# Side-chain replacements in an antibody Fv against a bacterial DUF503 protein

This site on a bacterial DUF503 domain-containing protein poses a mixed chemical problem: nonpolar side chains and exposed backbone lie among acidic and basic residues. A binder has to cover this surface while compensating the polar groups it separates from water.

Target sequence: MVVGSLEIDILIPGSQNLKEKRKIVKSLKDKVRAKFNVSICEVDFHEKWQRALIGISCVNSKRKEIEIIFEKIKNLIRGNGEVVVIREIGNFFYIKS

Starting Fv: VH: EVQLQESGPSLVKPSQTLSLTCSVTGDSINRDLLSWIRKFPGNKLEYMGYILGSGSAGYHPSLKSRISITRDTSKNQYYLQLNSVTTEDTATYYCASLLLDVWGAGTTVTVSS VL: DIVLTQSPATLSVTPGDSVSLSCRASQSVSDHLHWYQQKSHESPRLLIKYISERESGIPSRFSGSGSGTDFTLSINSVETEDFGMYFCQQMFDFPFTFGGGTKLEIK

The two are predicted to dock like this:
Amino acid sequence: MVVGSLEIDILIPGSQNLKEKRKIVKSLKDKVRAKFNVSICEVDFHEKWQRALIGISCVNSKRKEIEIIFEKIKNLIRGNGEVVVIREIGNFFYIKS
Amino acid sequence: EVQLQESGPSLVKPSQTLSLTCSVTGDSINRDLLSWIRKFPGNKLEYMGYILGSGSAGYHPSLKSRISITRDTSKNQYYLQLNSVTTEDTATYYCASLLLDVWGAGTTVTVSS
Amino acid sequence: DIVLTQSPATLSVTPGDSVSLSCRASQSVSDHLHWYQQKSHESPRLLIKYISERESGIPSRFSGSGSGTDFTLSINSVETEDFGMYFCQQMFDFPFTFGGGTKLEIK
């Protein structure tokens, strides 16, 4: 099987406190969970008002299927006009079973 | 392909408002910050502020009281307004999409009586 | 504001020399430290992103290194087209800031 991981570094420049940041991050996570069978959480910058590092993982039998899912997730996040995706880092791990 | 070009006056009198336009051609930059950056005489760069695809803007704290960054999505144009200028605002002004590494050619503005 | 201090202010060299340009941050910028080149009458151009990642089309003689608050841009065997201004930039915390620049000039 193939395991994919994706880290998405986002800037939320209009956020003026942790409550506003967390509302935006929760909305992004909920939208991703509603459309995709993936694990997703905020993995860094928890105390920063304007930053979040979003971690995503999923498994599939084919790497190409994970690549399609990750690209769709990136586009969903990029579609939020209140955030800017500043970096994306993806990795693939091949595991024999 | 995205291209940026600044336009506006080359001379502004002290106490007046400096107004510049950034025209975007080619694709949209709605997934990036549209940034305004200026270069002073002496080759010092200052990040002035940004505007997002949503229309939300943010400004350097030293400029916040007199700067405004806006846009017109129907014209694909972005605007910088700097009120109450002094000779210290003499600079070359750039608009940029930093994530795409696309800069306008820059426009030199002199503030002089 | 995160202050980026570049040194030296001016570096005079002969083509073929190898040089290092320093950038020091007043606080940690994580890996969000980038290097720009600006030649006379041109707009800035991104050379290196995230400390050490060369932008597409940038010659391999340019390299970046560093960690924490101390960063270096290295140019191995300077060519005549390399003369101009070099700026470091952080995009970790708003307001985003540039270093004061290093001018690379012919000796």
């Amino acid at each position: 099987m193939v395991v994919g991981s994706l880290e998405i570094d986002i800037l939320i420049p209009g956020s003026q406190n942790l409550k506003e940041k967390r509302k935006i991050v929760k909305s992004l996570k909920d939208k991703v969970r509603a459309k995709f069978n993936v694990s997703i959480c905020e993995v860094d910058f928890h105390e920063k008002w304007q930053r979040a590092l979003i971690g995503i993982s999923c498994v599939n039998s084919k790497r190409k299927e994970i690549e399609i899912i990750f690209e769709k997730i990136k586009n969903l996040i990029r579609g939020n006009g209140e955030v800017v995706v500043i970096r994306e880092i993806g990795n693939f791990f091949y595991i024999k079973s | 392909e995205v291209q940026l070009q600044e336009s506006g006056p080359s001379l502004v009198k002290p106490s007046q408002t400096l107004s510049l336009t950034c025209s975007v051609t080619g694709d949209s930059i709605n997934r990036d910050l549209l940034s305004w950056i200026r270069k002073f005489p002496g080759n010092k760069l200052e990040y002035m502020g940004y505007i997002l695809g949503s229309g939300s803007a943010g400004y350097h704290p030293s400029l916040k009281s007199r700067i405004s960054i806006t846009r017109d999505t129907s014209k694909n144009q972005y605007y910088l307004q700097l009120n109450s200028v002094t000779t210290e605002d003499t600079a070359t002004y750039y608009c940029a999409s930093l994530l795409l590494d696309v800069w306008g050619a820059g426009t030199t503005v002199t503030v002089s009586s | 504001d995160i202050v980026l201090t570049q040194s030296p202010a001016t570096l005079s060299v002969t083509p073929g020399d190898s040089v290092s340009l320093s950038c020091r941050a007043s606080q940690s910028v994580s890996d969000h430290l980038h290097w720009y080149q600006q030649k006379s009458h041109e707009s800035p151009r991104l050379l290196i992103k995230y400390i050490s990642e060369r932008e597409s089309g940038i010659p391999s003689r340019f390299s970046g290194s560093g960690s924490g608050t101390d960063f270096t841009l290295s140019i191995n065997s300077v060519e005549t087209e390399d003369f101009g201004m070099y700026f470091c930039q952080q995009m970790f915390d708003f307001p985003f800031t540039f270093g004061g620049g290093t001018k690379l000039e012919i000796k």

All structures and binding outcomes here come from computation, not experiment. Numbering is sequential along each chain and follows no antibody scheme.

In the starting design, the first lead, the heavy chain meets target P13 and several residues between N75 and I86. The light chain engages target D9, F45, K48, R51, I86 and R87. Each step is made on the current lead and compared with it.

## 1. Heavy-chain S54D

With heavy-chain S54D, the binder is predicted to bind less tightly. The CDR-H2 serine hydrogen-bonds to target E82 and the target G81 backbone, whereas aspartate only rests against G81. Placing a negative charge beside E82 is a plausible cause of the penalty. The replacement is dropped.

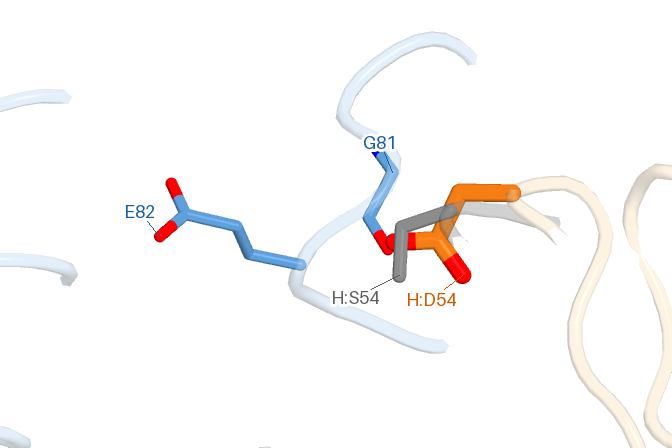
Heavy-chain S54D beside target G81 and E82, with the old side chain gray, the new one orange and target residues blue. Dashes in these pictures mark polar contacts in a single prediction; the text counts only contacts that most of the models share.

## 2. Heavy-chain S54N

Our calculations indicate that heavy-chain S54N is neutral toward complex formation. Asparagine keeps the bond to the target G81 backbone and loses the one to E82, which therefore seems dispensable. The current lead keeps serine.

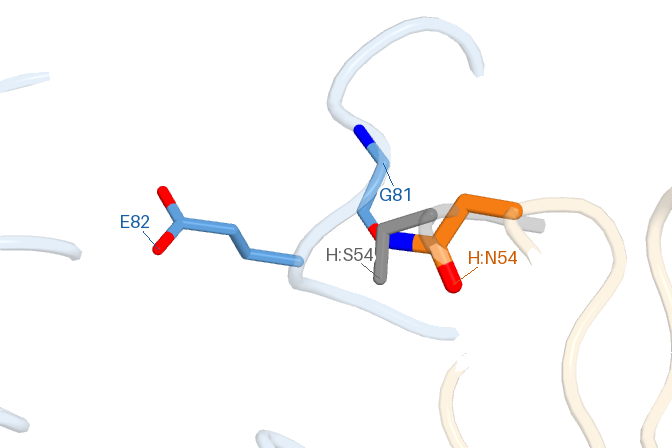
Heavy-chain S54N with target G81 and E82.

## 3. Heavy-chain L99E + light-chain F96L

Heavy-chain L99E + light-chain F96L does essentially nothing to predicted binding. In CDR-H3, glutamate lies against target I86 as leucine does. In CDR-L3, position 96 loses a glancing contact with target L11, but light-chain M91 and F94 now meet L11, and F94 also meets target P13. These changes may offset one another, and neither replacement is kept.

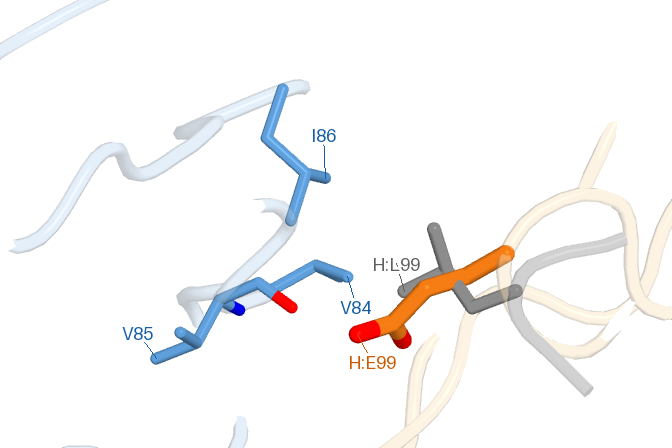
Heavy-chain L99E with target V84, V85 and I86.

## 4. Heavy-chain Y50H

With heavy-chain Y50H, the modelled binder holds the target about as tightly. This CDR-H2 ring still covers target P13 but no longer hydrogen-bonds to its backbone. New contacts, including a backbone bond from heavy-chain G58 to that proline, may compensate. Tyrosine stays.

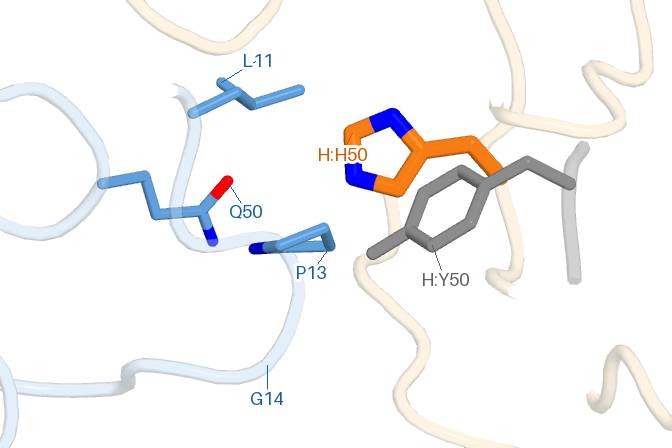
Heavy-chain Y50H with target L11, P13, G14 and Q50.

## 5. Light-chain F92V

The calculations find light-chain F92V roughly neutral for complex formation. The CDR-L3 phenylalanine lies against target F45, K48 and R51, while valine retains only the hydrogen bond from its backbone to R51. An added backbone bond from light-chain M91 to target R51 may balance the lost packing. The lead is unchanged.

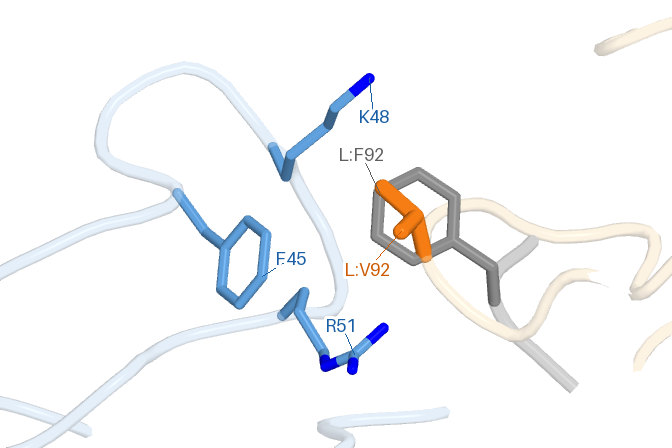
Light-chain F92V with target F45, K48 and R51.

## 6. Light-chain H32N

Relative to the current lead, light-chain H32N leaves predicted binding much the same. The CDR-L1 histidine hydrogen-bonds to target D9 and R51 and sits against I86, whereas asparagine only grazes R51 and I86. The histidine's bonds may do little more than repay the cost of displacing water. The replacement is not adopted.

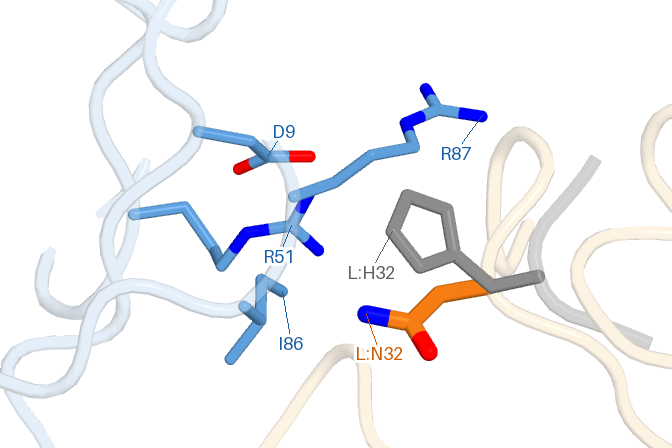
Light-chain H32N with target D9, R51, I86 and R87.

## 7. Heavy-chain S54L + light-chain F92Y

With heavy-chain S54L + light-chain F92Y, binding is expected to be about as tight. Leucine touches target G81 without either of serine's hydrogen bonds. Tyrosine keeps the contact with target F45 and the backbone bond to R51, but stops packing against K48 and R51. Elsewhere, light-chain M91 gains a hydrogen bond while light-chain H32 and Y50 each lose one. Neither replacement advances.

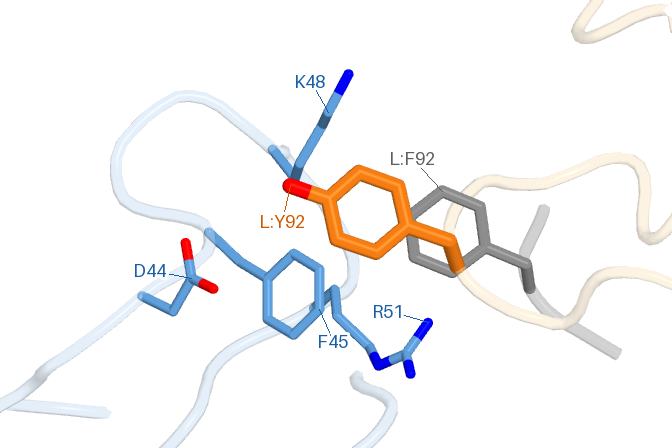
Light-chain F92Y with target D44, F45, K48 and R51.

## 8. Heavy-chain S54T

Our calculations indicate that heavy-chain S54T neither favors nor disfavors the complex. Threonine contacts target G81 but loses the hydrogen bonds to G81 and E82. Aspartate loses the same bonds and fares worse, which points to charge as its liability. Serine remains.

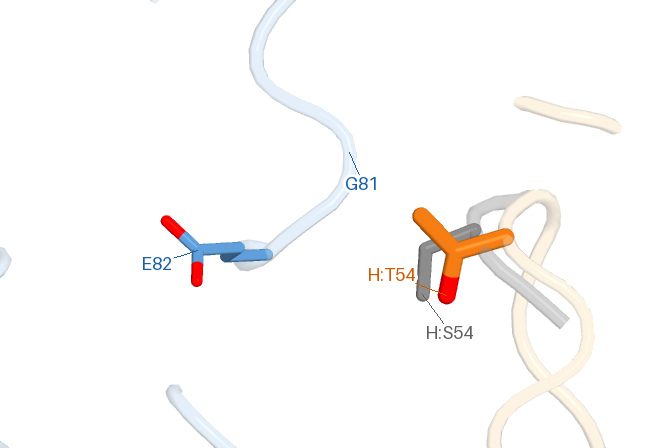
Heavy-chain S54T with target G81 and E82.

## 9. Light-chain D93P + F94A

The predicted effect of light-chain D93P + F94A is to reduce binding. Proline removes the CDR-L3 salt bridge to target K48, and position 94 only brushes target Q50 before and after. Neighboring light-chain F92 also loses target F45. The missing charge pair or an altered loop could be responsible, but the two replacements cannot be separated. Both are dropped.

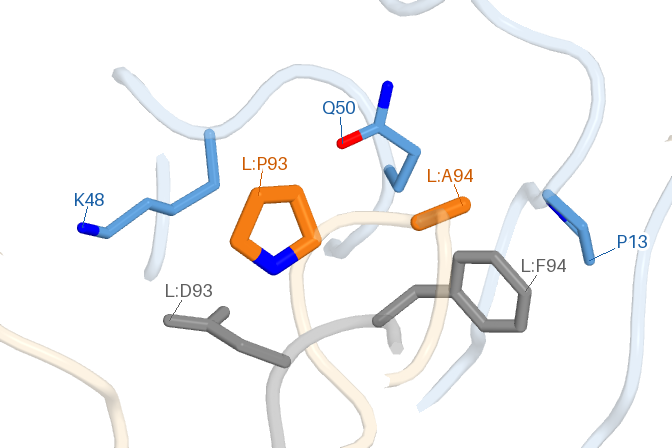
Light-chain D93P + F94A with target P13, K48 and Q50.

## 10. Light-chain S30K

With light-chain S30K, the binder is predicted to bind more tightly. The CDR-L1 serine has no lasting target contact, while the longer, positive lysine forms a salt bridge with target D44. This pairing probably outweighs losses elsewhere, including the bond from light-chain H32 to target D9. The variant becomes the current lead.

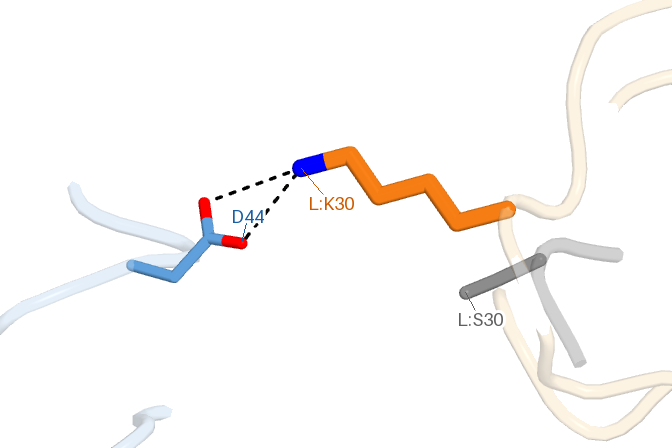
Light-chain S30K with target D44.

## 11. Light-chain F92A

By our calculations, light-chain F92A disfavors complex formation. Alanine preserves the backbone bond to target R51 but loses the packing against F45. A methyl group may simply be too small here, although valine loses that packing without penalty in the earlier lead, so contacts explain the result only partly. Phenylalanine stays.

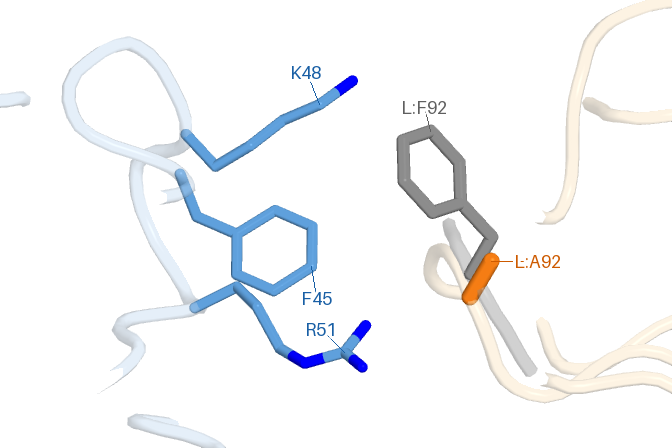
Light-chain F92A with target F45, K48 and R51.

## 12. Heavy-chain L52Y

Heavy-chain L52Y improves predicted binding by a large margin. In the current lead, this CDR-H2 leucine lies against target P13 and V84. Tyrosine preserves both contacts and adds hydrogen bonds to the backbone of target G81 and V83. Its ring likely suits the nonpolar patch while its hydroxyl satisfies backbone groups that leucine's side chain cannot. The replacement joins light-chain S30K in the lead.

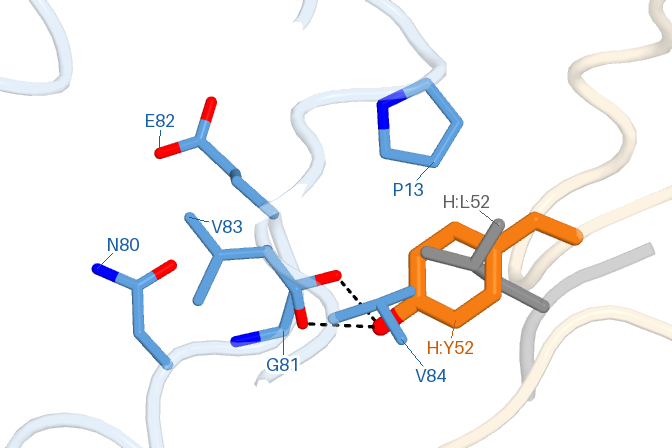
Heavy-chain L52Y with target P13 and N80 through V84.

## 13. Heavy-chain G53H + light-chain E53Q

With heavy-chain G53H + light-chain E53Q, the modelled binder holds the target more tightly. In CDR-H2, histidine just reaches target G81, where glycine makes no persistent contact. In CDR-L2, glutamine gives up glutamate's salt bridge to target R87. These contacts do not explain the gain, and neither replacement can be credited alone. Both enter the current lead.

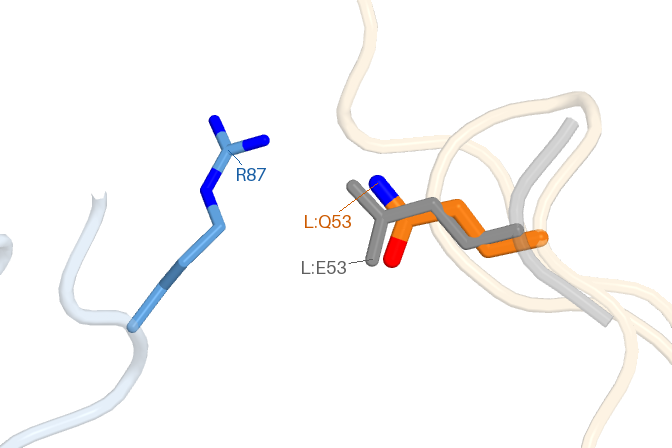
Light-chain E53Q with target R87.

## 14. Heavy-chain S56Y + light-chain F96M

Our calculations indicate that heavy-chain S56Y + light-chain F96M disfavors the complex. The CDR-H2 serine touches only target P13, while tyrosine also covers G14 and Q16 and hydrogen-bonds to Q50. However, methionine loses the packing that light-chain F96 makes against target L11 in this lead, and heavy-chain R31 parts from target R78. Those losses may outweigh the added contacts, though either replacement could be at fault. Both are dropped.

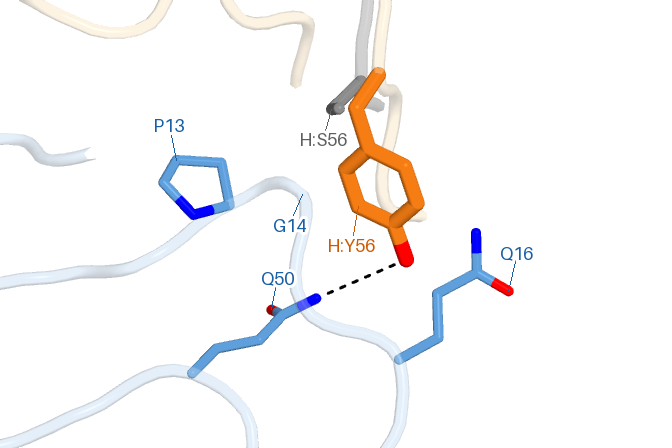
Heavy-chain S56Y with target P13, G14, Q16 and Q50.

## 15. Heavy-chain L99Q

Relative to the current lead, heavy-chain L99Q reduces computed binding. Glutamine still meets target I86, but heavy-chain Y52 loses its bond to the target G81 backbone and heavy-chain R31 leaves target R78. Since glutamate is tolerated here in the step 3 pair, these indirect shifts may matter more than polarity itself. Leucine is retained.

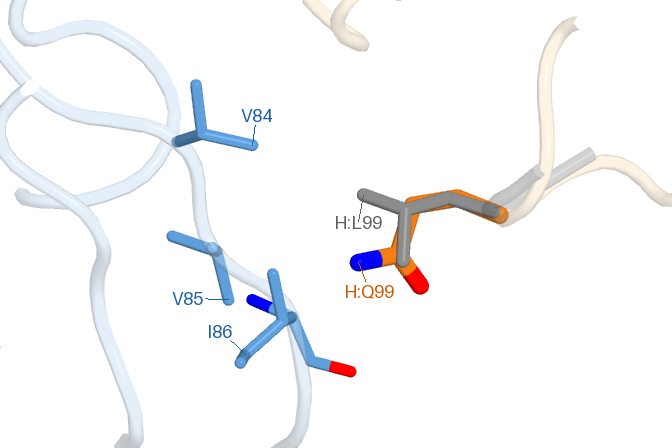
Heavy-chain L99Q with target V84, V85 and I86.

## 16. Light-chain F92E

With light-chain F92E, the binder is predicted to bind about as tightly. Glutamate maintains both the packing against target F45 and the backbone bond to R51, suggesting that an aromatic ring is unnecessary here. The current lead stands.

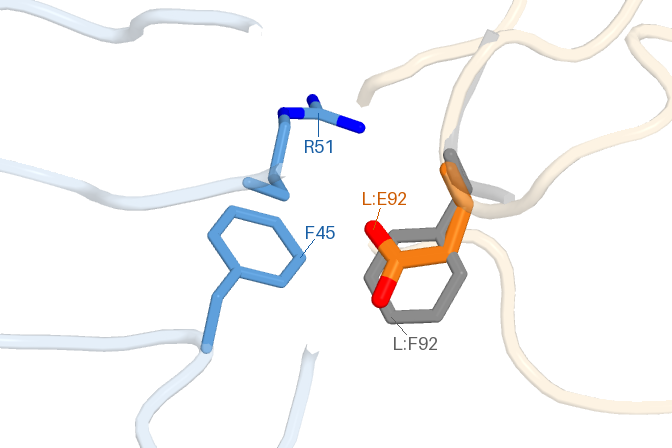
Light-chain F92E with target F45 and R51.

## The final design and the target's preferences

The best design is the lead from step 13, carrying heavy-chain L52Y + G53H and light-chain S30K + E53Q. Its predicted binding is far better than that of the start, and its interface is modelled with confidence.

Final Fv: VH: EVQLQESGPSLVKPSQTLSLTCSVTGDSINRDLLSWIRKFPGNKLEYMGYIYHSGSAGYHPSLKSRISITRDTSKNQYYLQLNSVTTEDTATYYCASLLLDVWGAGTTVTVSS VL: DIVLTQSPATLSVTPGDSVSLSCRASQSVKDHLHWYQQKSHESPRLLIKYISQRESGIPSRFSGSGSGTDFTLSINSVETEDFGMYFCQQMFDFPFTFGGGTKLEIK

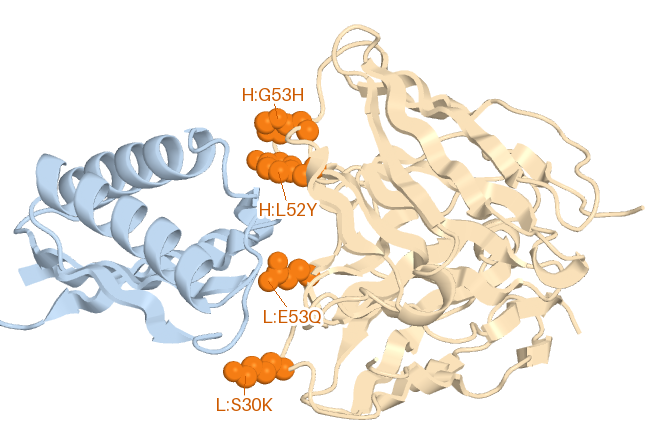
The final complex, with the target pale blue, the binder pale orange and side chains that differ from the start as orange spheres.

The predictions most clearly favor tyrosine at heavy-chain 52, covering target P13 and V84 while bonding to the backbone of G81 and V83. Nonpolar contacts continue from heavy-chain L33 and Y50 to target P13, from heavy-chain L99 to target I86, and from light-chain F96 to target L11. Heavy-chain H53 and light-chain Q53 are favored as a pair, for unclear reasons.

The predictions also favor complementary charge, with lysine at light-chain 30 facing target D44. Light-chain D31 and D93 pair with target R87 and K48, respectively, though neither is tested alone. Light-chain 92 bonds to target R51 through its backbone and accepts varied side chains larger than alanine, while heavy-chain 54 accepts each uncharged residue tried.

The models disfavor aspartate at heavy-chain 54 beside target E82, alanine at light-chain 92 and glutamine at heavy-chain 99. They also argue against the combinations light-chain D93P + F94A and heavy-chain S56Y + light-chain F96M.